# Substitutions in a minibinder against a halobacterial iron-dependent repressor

The target is an iron-dependent repressor from Halobacteria, possibly a single domain of the full protein. The site considered here is mostly helical, with adjoining loops, and contains both nonpolar and charged side chains.

Target sequence: MIGAPQYLLTLYIAEREDDEETPISPGYVADALDRSPPAATERLQNLDAKGLVRYEPYEGATLTDEGRDAAGELYDTYRILSRFCRDVLGVDDHEEEAMQLVGNVSPTVAERLAATLLRGGDNRGEATEANGAAESAESASQPSPDSPAS

The binder is a helical minibinder of 94 residues, and its starting version has no reliably predicted position on the target.

Starting binder: SKAREALEEIERFFEKYDSEDTSYIPIEIVRRKLKKIEESEDEDDEDGKIKIIREVIKEMKEYLKSRPDLSKEKRRKYIKFIIILIIAILVILS

Co-folded model of the target and the binder:
Amino acid sequence: MIGAPQYLLTLYIAEREDDEETPISPGYVADALDRSPPAATERLQNLDAKGLVRYEPYEGATLTDEGRDAAGELYDTYRILSRFCRDVLGVDDHEEEAMQLVGNVSPTVAERLAATLLRGGDNRGEATEANGAAESAESASQPSPDSPAS
Amino acid sequence: SKAREALEEIERFFEKYDSEDTSYIPIEIVRRKLKKIEESEDEDDEDGKIKIIREVIKEMKEYLKSRPDLSKEKRRKYIKFIIILIIAILVILS
Repeated sequence: MIGAPQYLLTLYIAEREDDEETPISPGYVADALDRSPPAATERLQNLDAKGLVRYEPYEGATLTDEGRDAAGELYDTYRILSRFCRDVLGVDDHEEEAMQLVGNVSPTVAERLAATLLRGGDNRGEATEANGAAESAESASQPSPDSPAS
Repeated sequence: SKAREALEEIERFFEKYDSEDTSYIPIEIVRRKLKKIEESEDEDDEDGKIKIIREVIKEMKEYLKSRPDLSKEKRRKYIKFIIILIIAILVILS
């Protein structure tokens, strides 16, 4: 599913790994996510309204500091998922699969996968630098009854 | 039991997708592996636990390879299921 996490992550990767100059054009984002340019523009405008992106007509999108922090956490999870798909599952399009999964797999799950199955991984060194220690907005949510069924 | 907890997590996965065809998920392989883990639960051997996880991964990879007919969307859902299954197994073995 392509949503806000994928858009944020695409912008982050474009800046960091692909050396794209900001603002990042909606066409670049649309191509990267296999979406129409109008769909990408609408999503970037929504992210602008949320303060995660600054969208400039005729120029494109730039991550705000808040957006970059959120994207950085997604990037850590994405790196783990990409390596899991590549090294453990043997999936050829592992980066595309990781992009699709990143919004649906929590950082805690990704870290457990890395610790158990990705031994000697380079993620440990890189992940520690990019940590955001972000808190869930739903911190007051109570789990189900805490007693398991006998 | 830990196996019951793992089954509940798998059922939660299926509830999320109950409006979709899930016949592509090899539930019998899953059930068999969870039972095997339950039978070996009295072992405190870290190598044995990792071996079981790697056997599960191997069978799940072979199933994926045997189904080149799956759409990309179904492949992604299956990969997510594998991740959930691995986490459930880790809970059982912890």

All structures and interface effects described here are computed, not measured. Each step makes substitutions in the running best and is compared with it. Residues belong to the binder unless assigned to the target.

## Step 1: Tyrosine in place of Arg75, glutamate in place of Arg76, leucine in place of Ile86

These helix 4 substitutions are predicted to impair binding and are dropped. Together they make the helix less positive, but neither version docks convincingly, so no contact explains the decline.

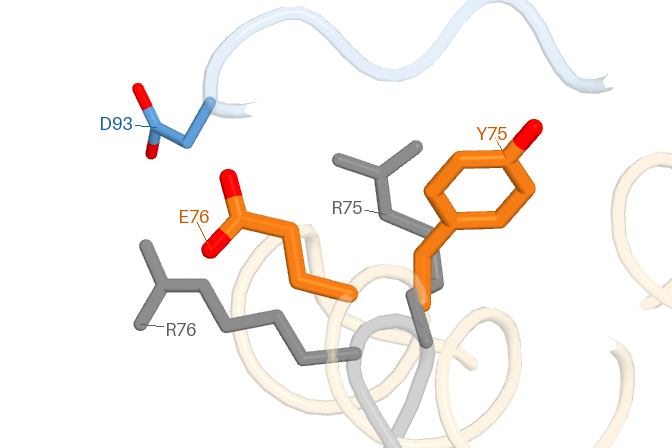
Glutamate in place of Arg76 and tyrosine in place of Arg75 are shown with target Asp93, the old binder laid onto the new pose, with old side chains gray, new ones orange and target residues blue. In every panel, a dashed line is a polar contact in that particular model; the description keeps to bonds found in a majority of the models.

## Step 2: Tyrosine in place of Arg54, leucine in place of Arg76

Predicted binding is essentially unchanged, and the starting design remains the running best. Exchanging charged side chains for greasier ones in helices 3 and 4 leaves the binder's placement as uncertain as before.

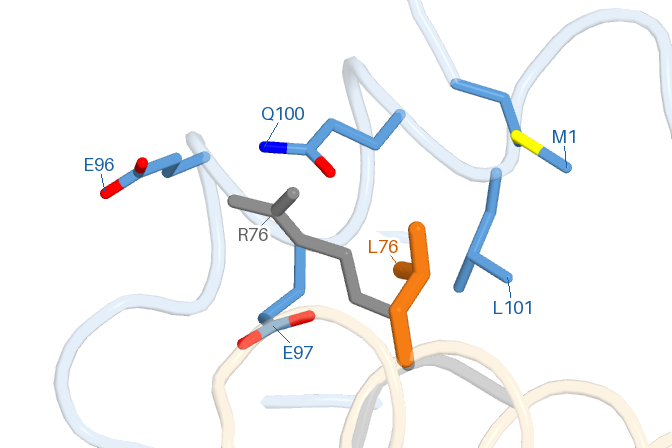
Leucine in place of Arg76 is shown with target Met1, Glu96, Glu97, Gln100 and Leu101.

## Step 3: Serine in place of Arg4 and of Lys80

The variant comes out level in the prediction and is not kept. Ser4, in helix 1, has no consistent contact with the target. Ser80, in helix 4, only grazes target Glu97 and Leu101, and so short a side chain offers little surface to bury.

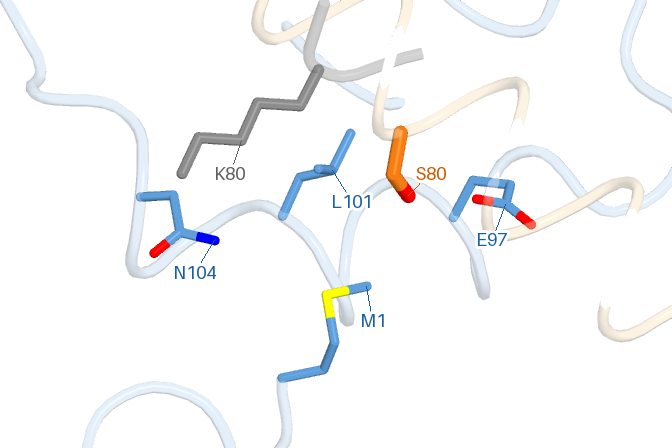
Serine in place of Lys80 is shown with target Met1, Glu97, Leu101 and Asn104.

## Step 4: Valine in place of Ile86, isoleucine in place of Leu90

This helix 4 pair is predicted to improve binding and becomes the running best. The previously unsettled binder now has a defined position, with Ile90 resting against target Arg112 and Val86 brushing target Leu113 and Leu117. Arginine has a hydrocarbon stem beneath its charged tip, which can accommodate a nonpolar neighbour. Both substitutions keep the helix face hydrophobic while reshaping it, so a better fit is plausible, although their contributions cannot be separated.

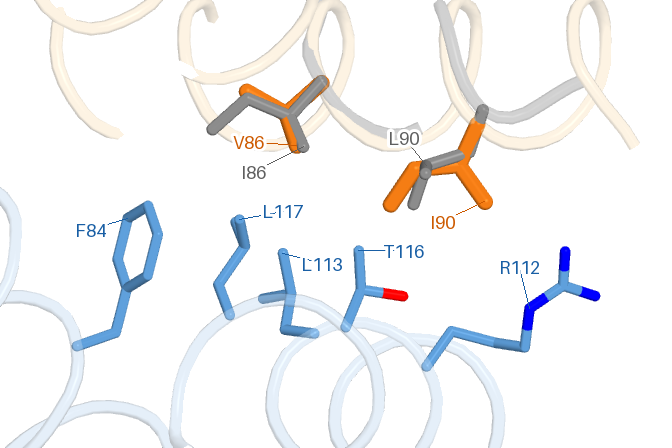
Valine in place of Ile86 and isoleucine in place of Leu90 are shown with target Phe84, Arg112, Leu113, Thr116 and Leu117.

## Step 5: Leucine in place of Ile50, tyrosine in place of Lys61

With these helix 3 substitutions, the design comes out behind in the prediction and is discarded. In the running best, Ile50 only skims target Arg119, whereas Lys61 hydrogen-bonds to the backbone of target Val88 and lies against target Leu89. The variant has no dependable placement. A rigid tyrosine ring may be unable to imitate lysine's flexible stem and terminal donor, though Leu50 could also contribute.

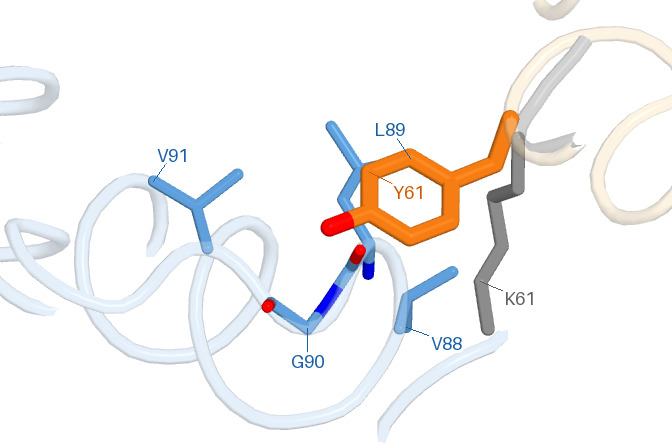
Tyrosine in place of Lys61 is shown with target Val88, Leu89, Gly90 and Val91, the variant laid onto the earlier design's pose.

## Step 6: Glutamine in place of Ile53, glutamate in place of Arg75, methionine in place of Ile87

The combination is predicted to impair binding and is not carried forward. Beforehand, Ile53 in helix 3 meets target Leu117 and Ile87 in helix 4 meets target Val109, while Arg75 has no regular partner. Afterwards the docking is uncertain. A polar amide beside leucine, a longer chain beside valine and the charge reversal are all possible causes.

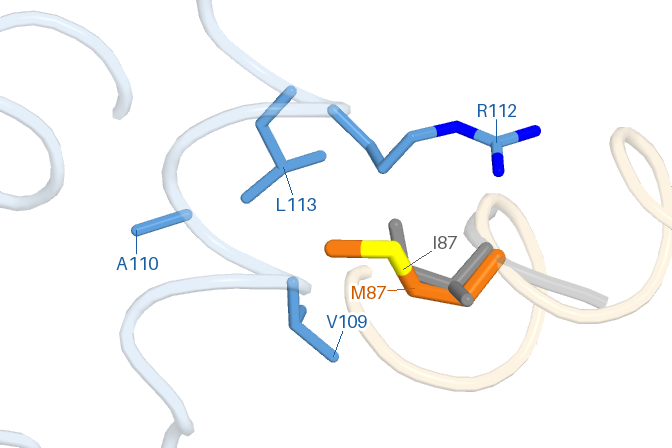
Methionine in place of Ile87 is shown with target Val109, Ala110, Arg112 and Leu113, the variant laid onto the earlier design's pose.

## Step 7: Lysine in place of Arg12, leucine in place of Ile84

The prediction shows little difference, so the running best stands. Neither position 12 in helix 1 nor position 84 in helix 4 engages the target consistently, before or after. Both substitutions also preserve side-chain character, which fits the neutral result.

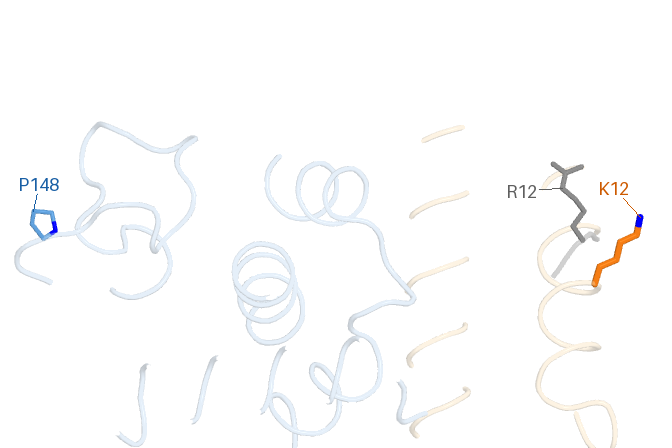
Lysine in place of Arg12 is shown with target Pro148.

## Step 8: Aspartate in place of Glu9, methionine in place of Ile79, threonine in place of Ile87, alanine in place of Ile90

This set comes out behind in the prediction and is dropped. Glu9, in helix 1, has no lasting contact, but the helix 4 isoleucines do: Ile79 with target Val91, Ile87 with target Val109 and Ile90 with target Arg112. The variant loses its defined position. Threonine adds polarity, alanine removes bulk and methionine adds flexibility, which together probably erode the nonpolar fit.

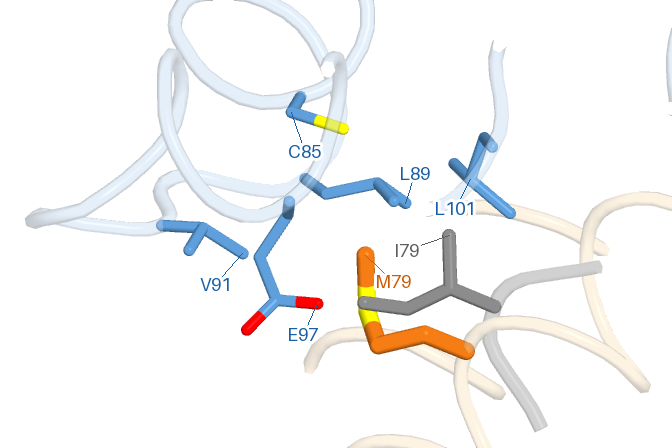
Methionine in place of Ile79 is shown with target Cys85, Leu89, Val91, Glu97 and Leu101.

## Step 9: Tyrosine in place of Ile53, serine in place of Ile84

The prediction is that these substitutions impair binding, and neither is kept. Ile53 had been nestled against target Leu117, and the variant no longer docks reliably. Tyrosine may be too bulky there. Ile84 has no steady target partner, but serine could weaken helix 4 or the binder's own packing.

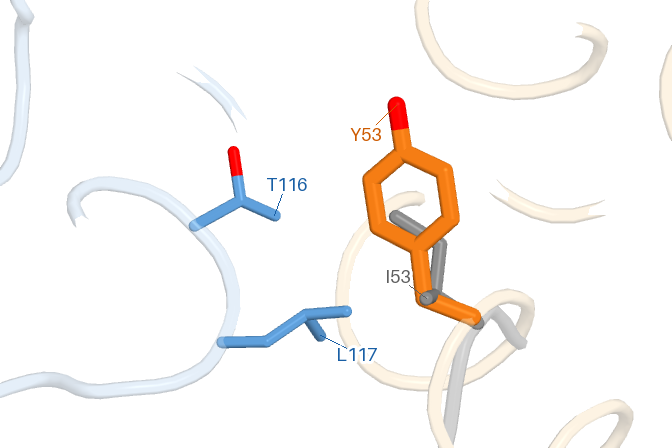
Tyrosine in place of Ile53 is shown with target Thr116 and Leu117.

## Step 10: Lysine in place of Pro68, leucine in place of Ile83

The pair comes out ahead in the prediction and is carried forward. Ile83, in helix 4, contacts target Phe84 and Leu101, and Leu83 retains these while also reaching target Leu81. Leucine branches farther from the backbone, which may suit this hydrophobic patch. Loop position 68 stays out of steady contact, although replacing proline could alter the approach to helix 4. Elsewhere, Lys72 gains a salt bridge with target Glu96, and Lys61 loses its hydrogen bond to target Val88.

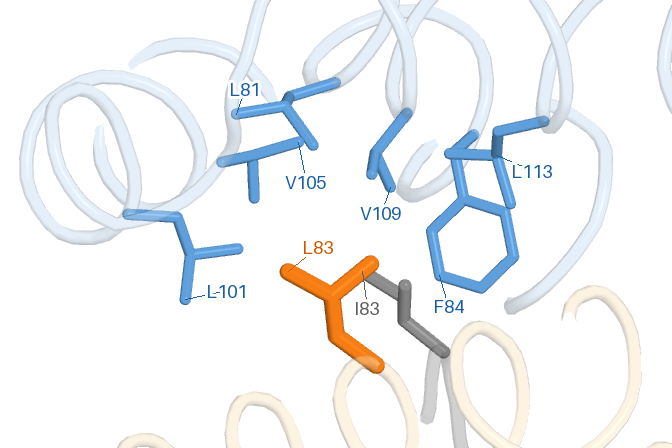
Leucine in place of Ile83 is shown with target Leu81, Phe84, Leu101, Val105, Val109 and Leu113.

## Step 11: Leucine in place of Ile53, glutamine in place of Lys65, lysine in place of Arg75, serine in place of Arg76

Together these are predicted to improve binding, giving a new running best. Leu53 preserves the contact with target Leu117, and positions 65 and 75 have no consistent partner in either version. Arg76 had formed salt bridges with target Glu96 and Glu97 and leaned on target Glu97 and Gln100, whereas Ser76 simply hydrogen-bonds to target Glu97. The contacts alone do not explain the gain, but they show that the design can advance without arginine's charge pairing here.

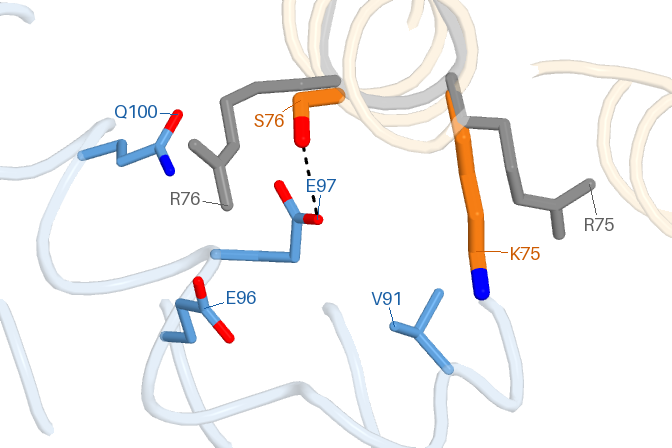
Serine in place of Arg76 and lysine in place of Arg75 are shown with target Val91, Glu96, Glu97 and Gln100.

## Step 12: Phenylalanine in place of Ile57, threonine in place of Ile90

These substitutions are predicted to impair binding severely and are discarded. In the running best, Ile57 in helix 3 sits against target Val88 and Leu117, and Ile90 now spans target Arg112, Leu113 and Thr116. The variant cannot be placed with confidence. Phenylalanine may crowd the first patch, while threonine brings a hydroxyl and less nonpolar surface to the second. Either could be responsible.

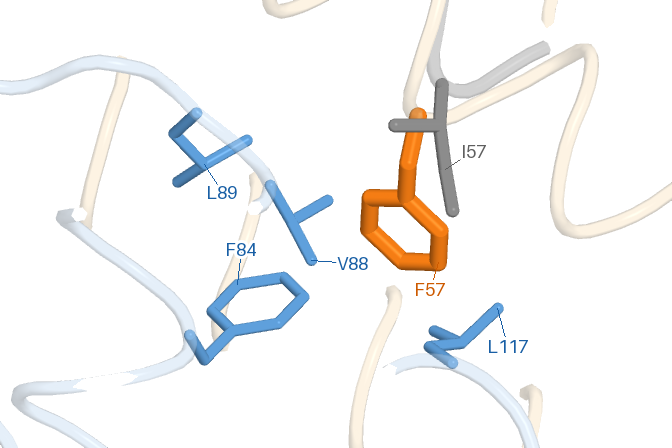
Phenylalanine in place of Ile57 is shown with target Phe84, Val88, Leu89 and Leu117.

## Step 13: Tyrosine in place of Lys72 and of Ser76

The variant comes out far behind in the prediction and is not kept. These helix 4 positions had supplied a salt bridge from Lys72 to target Glu96 and a hydrogen bond from Ser76 to target Glu97. With the tyrosines, no reliable binding position remains. Large neutral rings seem a poor match for this acidic stretch, perhaps through both lost charge pairing and crowding.

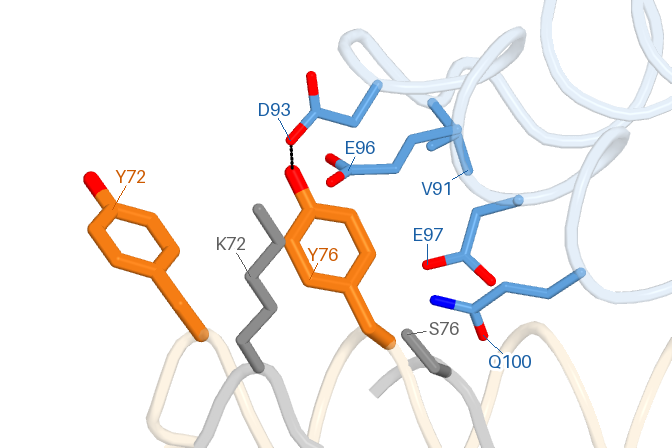
Tyrosines in place of Ser76 and Lys72 are shown with target Val91, Asp93, Glu96, Glu97 and Gln100.

## Step 14: Lysine in place of Glu46, tryptophan in place of Arg54, leucine in place of Phe81

The prediction puts this design ahead, and it becomes the running best. Arg54, in helix 3, had contacted target Leu117, and Trp54 covers both that residue and target Val88. A broad indole ring plausibly shields this nonpolar surface better. Positions 46 and 81 have no steady target contact in either version, but Lys75 gains a salt bridge with target Asp93, so the benefit cannot be assigned to tryptophan alone.

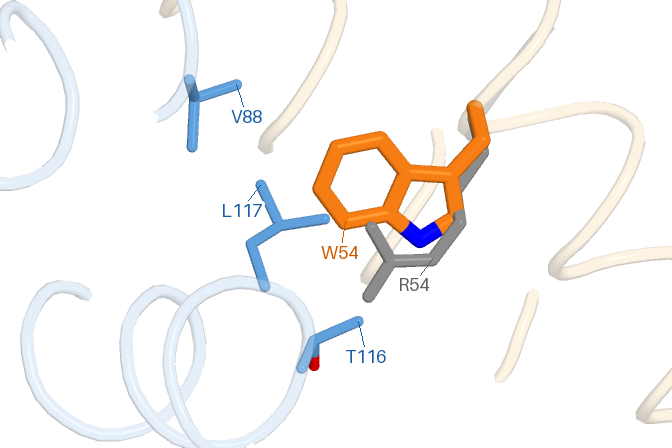
Tryptophan in place of Arg54 is shown with target Val88, Thr116 and Leu117.

## Step 15: Lysine in place of Trp54, arginine in place of Lys61

This helix 3 pair is predicted to impair binding and is dropped. Lys54 keeps the contact with target Leu117 but not with target Val88, and Ile57 also loses touch with that valine. Arg61 stays against target Leu89 and adds a hydrogen bond to the backbone of target Val88. Reduced nonpolar coverage may outweigh that bond, consistent with the preceding step.

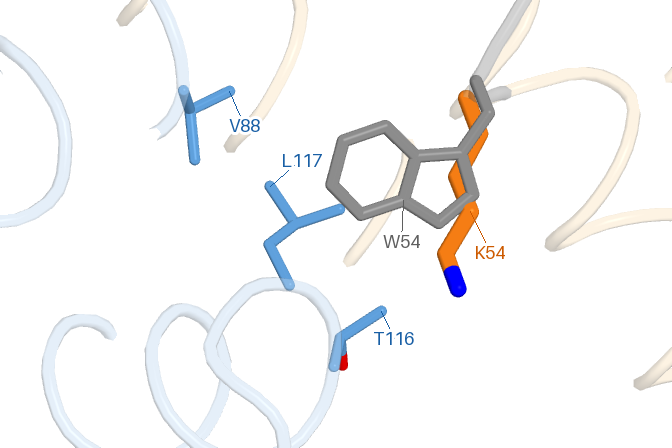
Lysine in place of Trp54 is shown with target Val88, Thr116 and Leu117.

## Step 16: Leucine in place of Lys33, lysine in place of Asp42

These helix 2 substitutions come out ahead in the prediction and are retained. Neither position contacts the target steadily, before or after, so the effect is presumably indirect. Lys61 regains its hydrogen bond to the backbone of target Val88, and Ser94 comes to rest on target Arg112. Meanwhile, Trp54 loses contact with target Val88, Leu83 with target Phe84, and Ile90 with target Thr116. This mixed exchange does not clearly account for the gain.

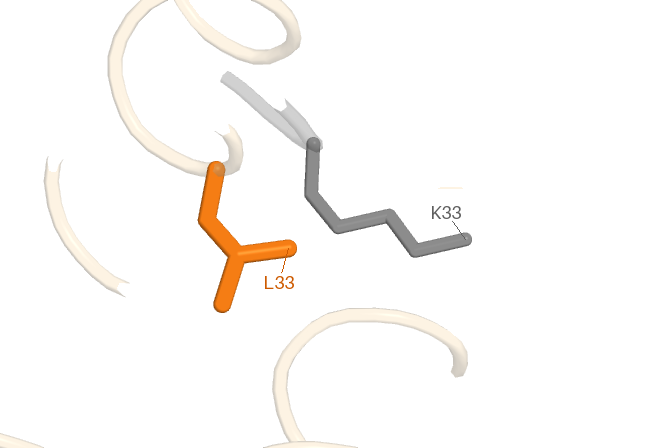
Leucine in place of Lys33 is shown, with no target residue close enough to be drawn.

## The resulting design

The best design overall combines the substitutions from steps 4, 10, 11, 14 and 16. It comes out far ahead of the start in the prediction, with a confidently modelled interface.

Final binder: SKAREALEEIERFFEKYDSEDTSYIPIEIVRRLLKKIEESEKEDDKDGKIKILWEVIKEMKEYLQSRKDLSKEKKSKYIKLILILVIAIIVILS

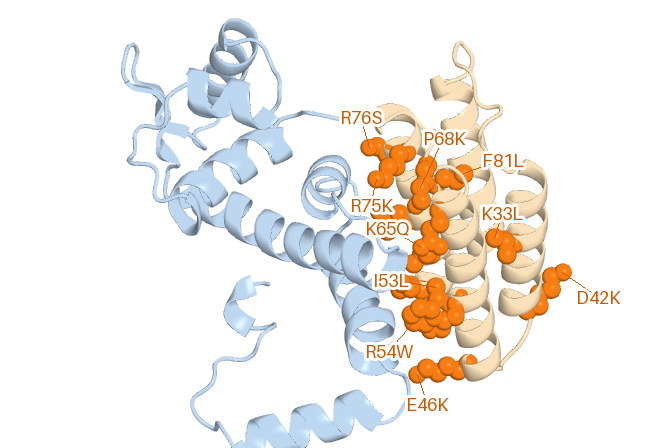
The whole final complex is shown with the target pale blue, the binder pale orange and the side chains that differ from the start as orange spheres.

## What the predictions favor against this target

The predictions favor a nonpolar face built from helices 3 and 4. On helix 3, Leu53, Trp54 and Ile57 gather around target Leu117, with Ile57 also meeting target Val88. On helix 4, Ile79 meets target Val91 and Glu97, Ile82 meets target Leu89, Leu83 meets target Leu81 and Leu101, Ile87 meets target Val109, and Ile90 meets target Arg112 and Leu113. Branched aliphatic side chains suit this face, with a large aromatic accommodated at position 54.

Around it, the favored side chains are polar or positive. Lys72 and Lys75 pair with target Glu96 and Asp93, and a small hydroxyl at position 76 suffices for target Glu97. Lys61 reaches the backbone of target Val88 while lying against target Leu89, and Lys80 rests on target Leu101.

The predictions disfavor designs with aromatics at positions 53, 57, 61, 72 or 76, polar or undersized residues at 53, 87 or 90, methionine at 79 or 87, lysine at 54, or glutamate at 75 or 76. Every step changes several residues, so these preferences are inferences from combinations.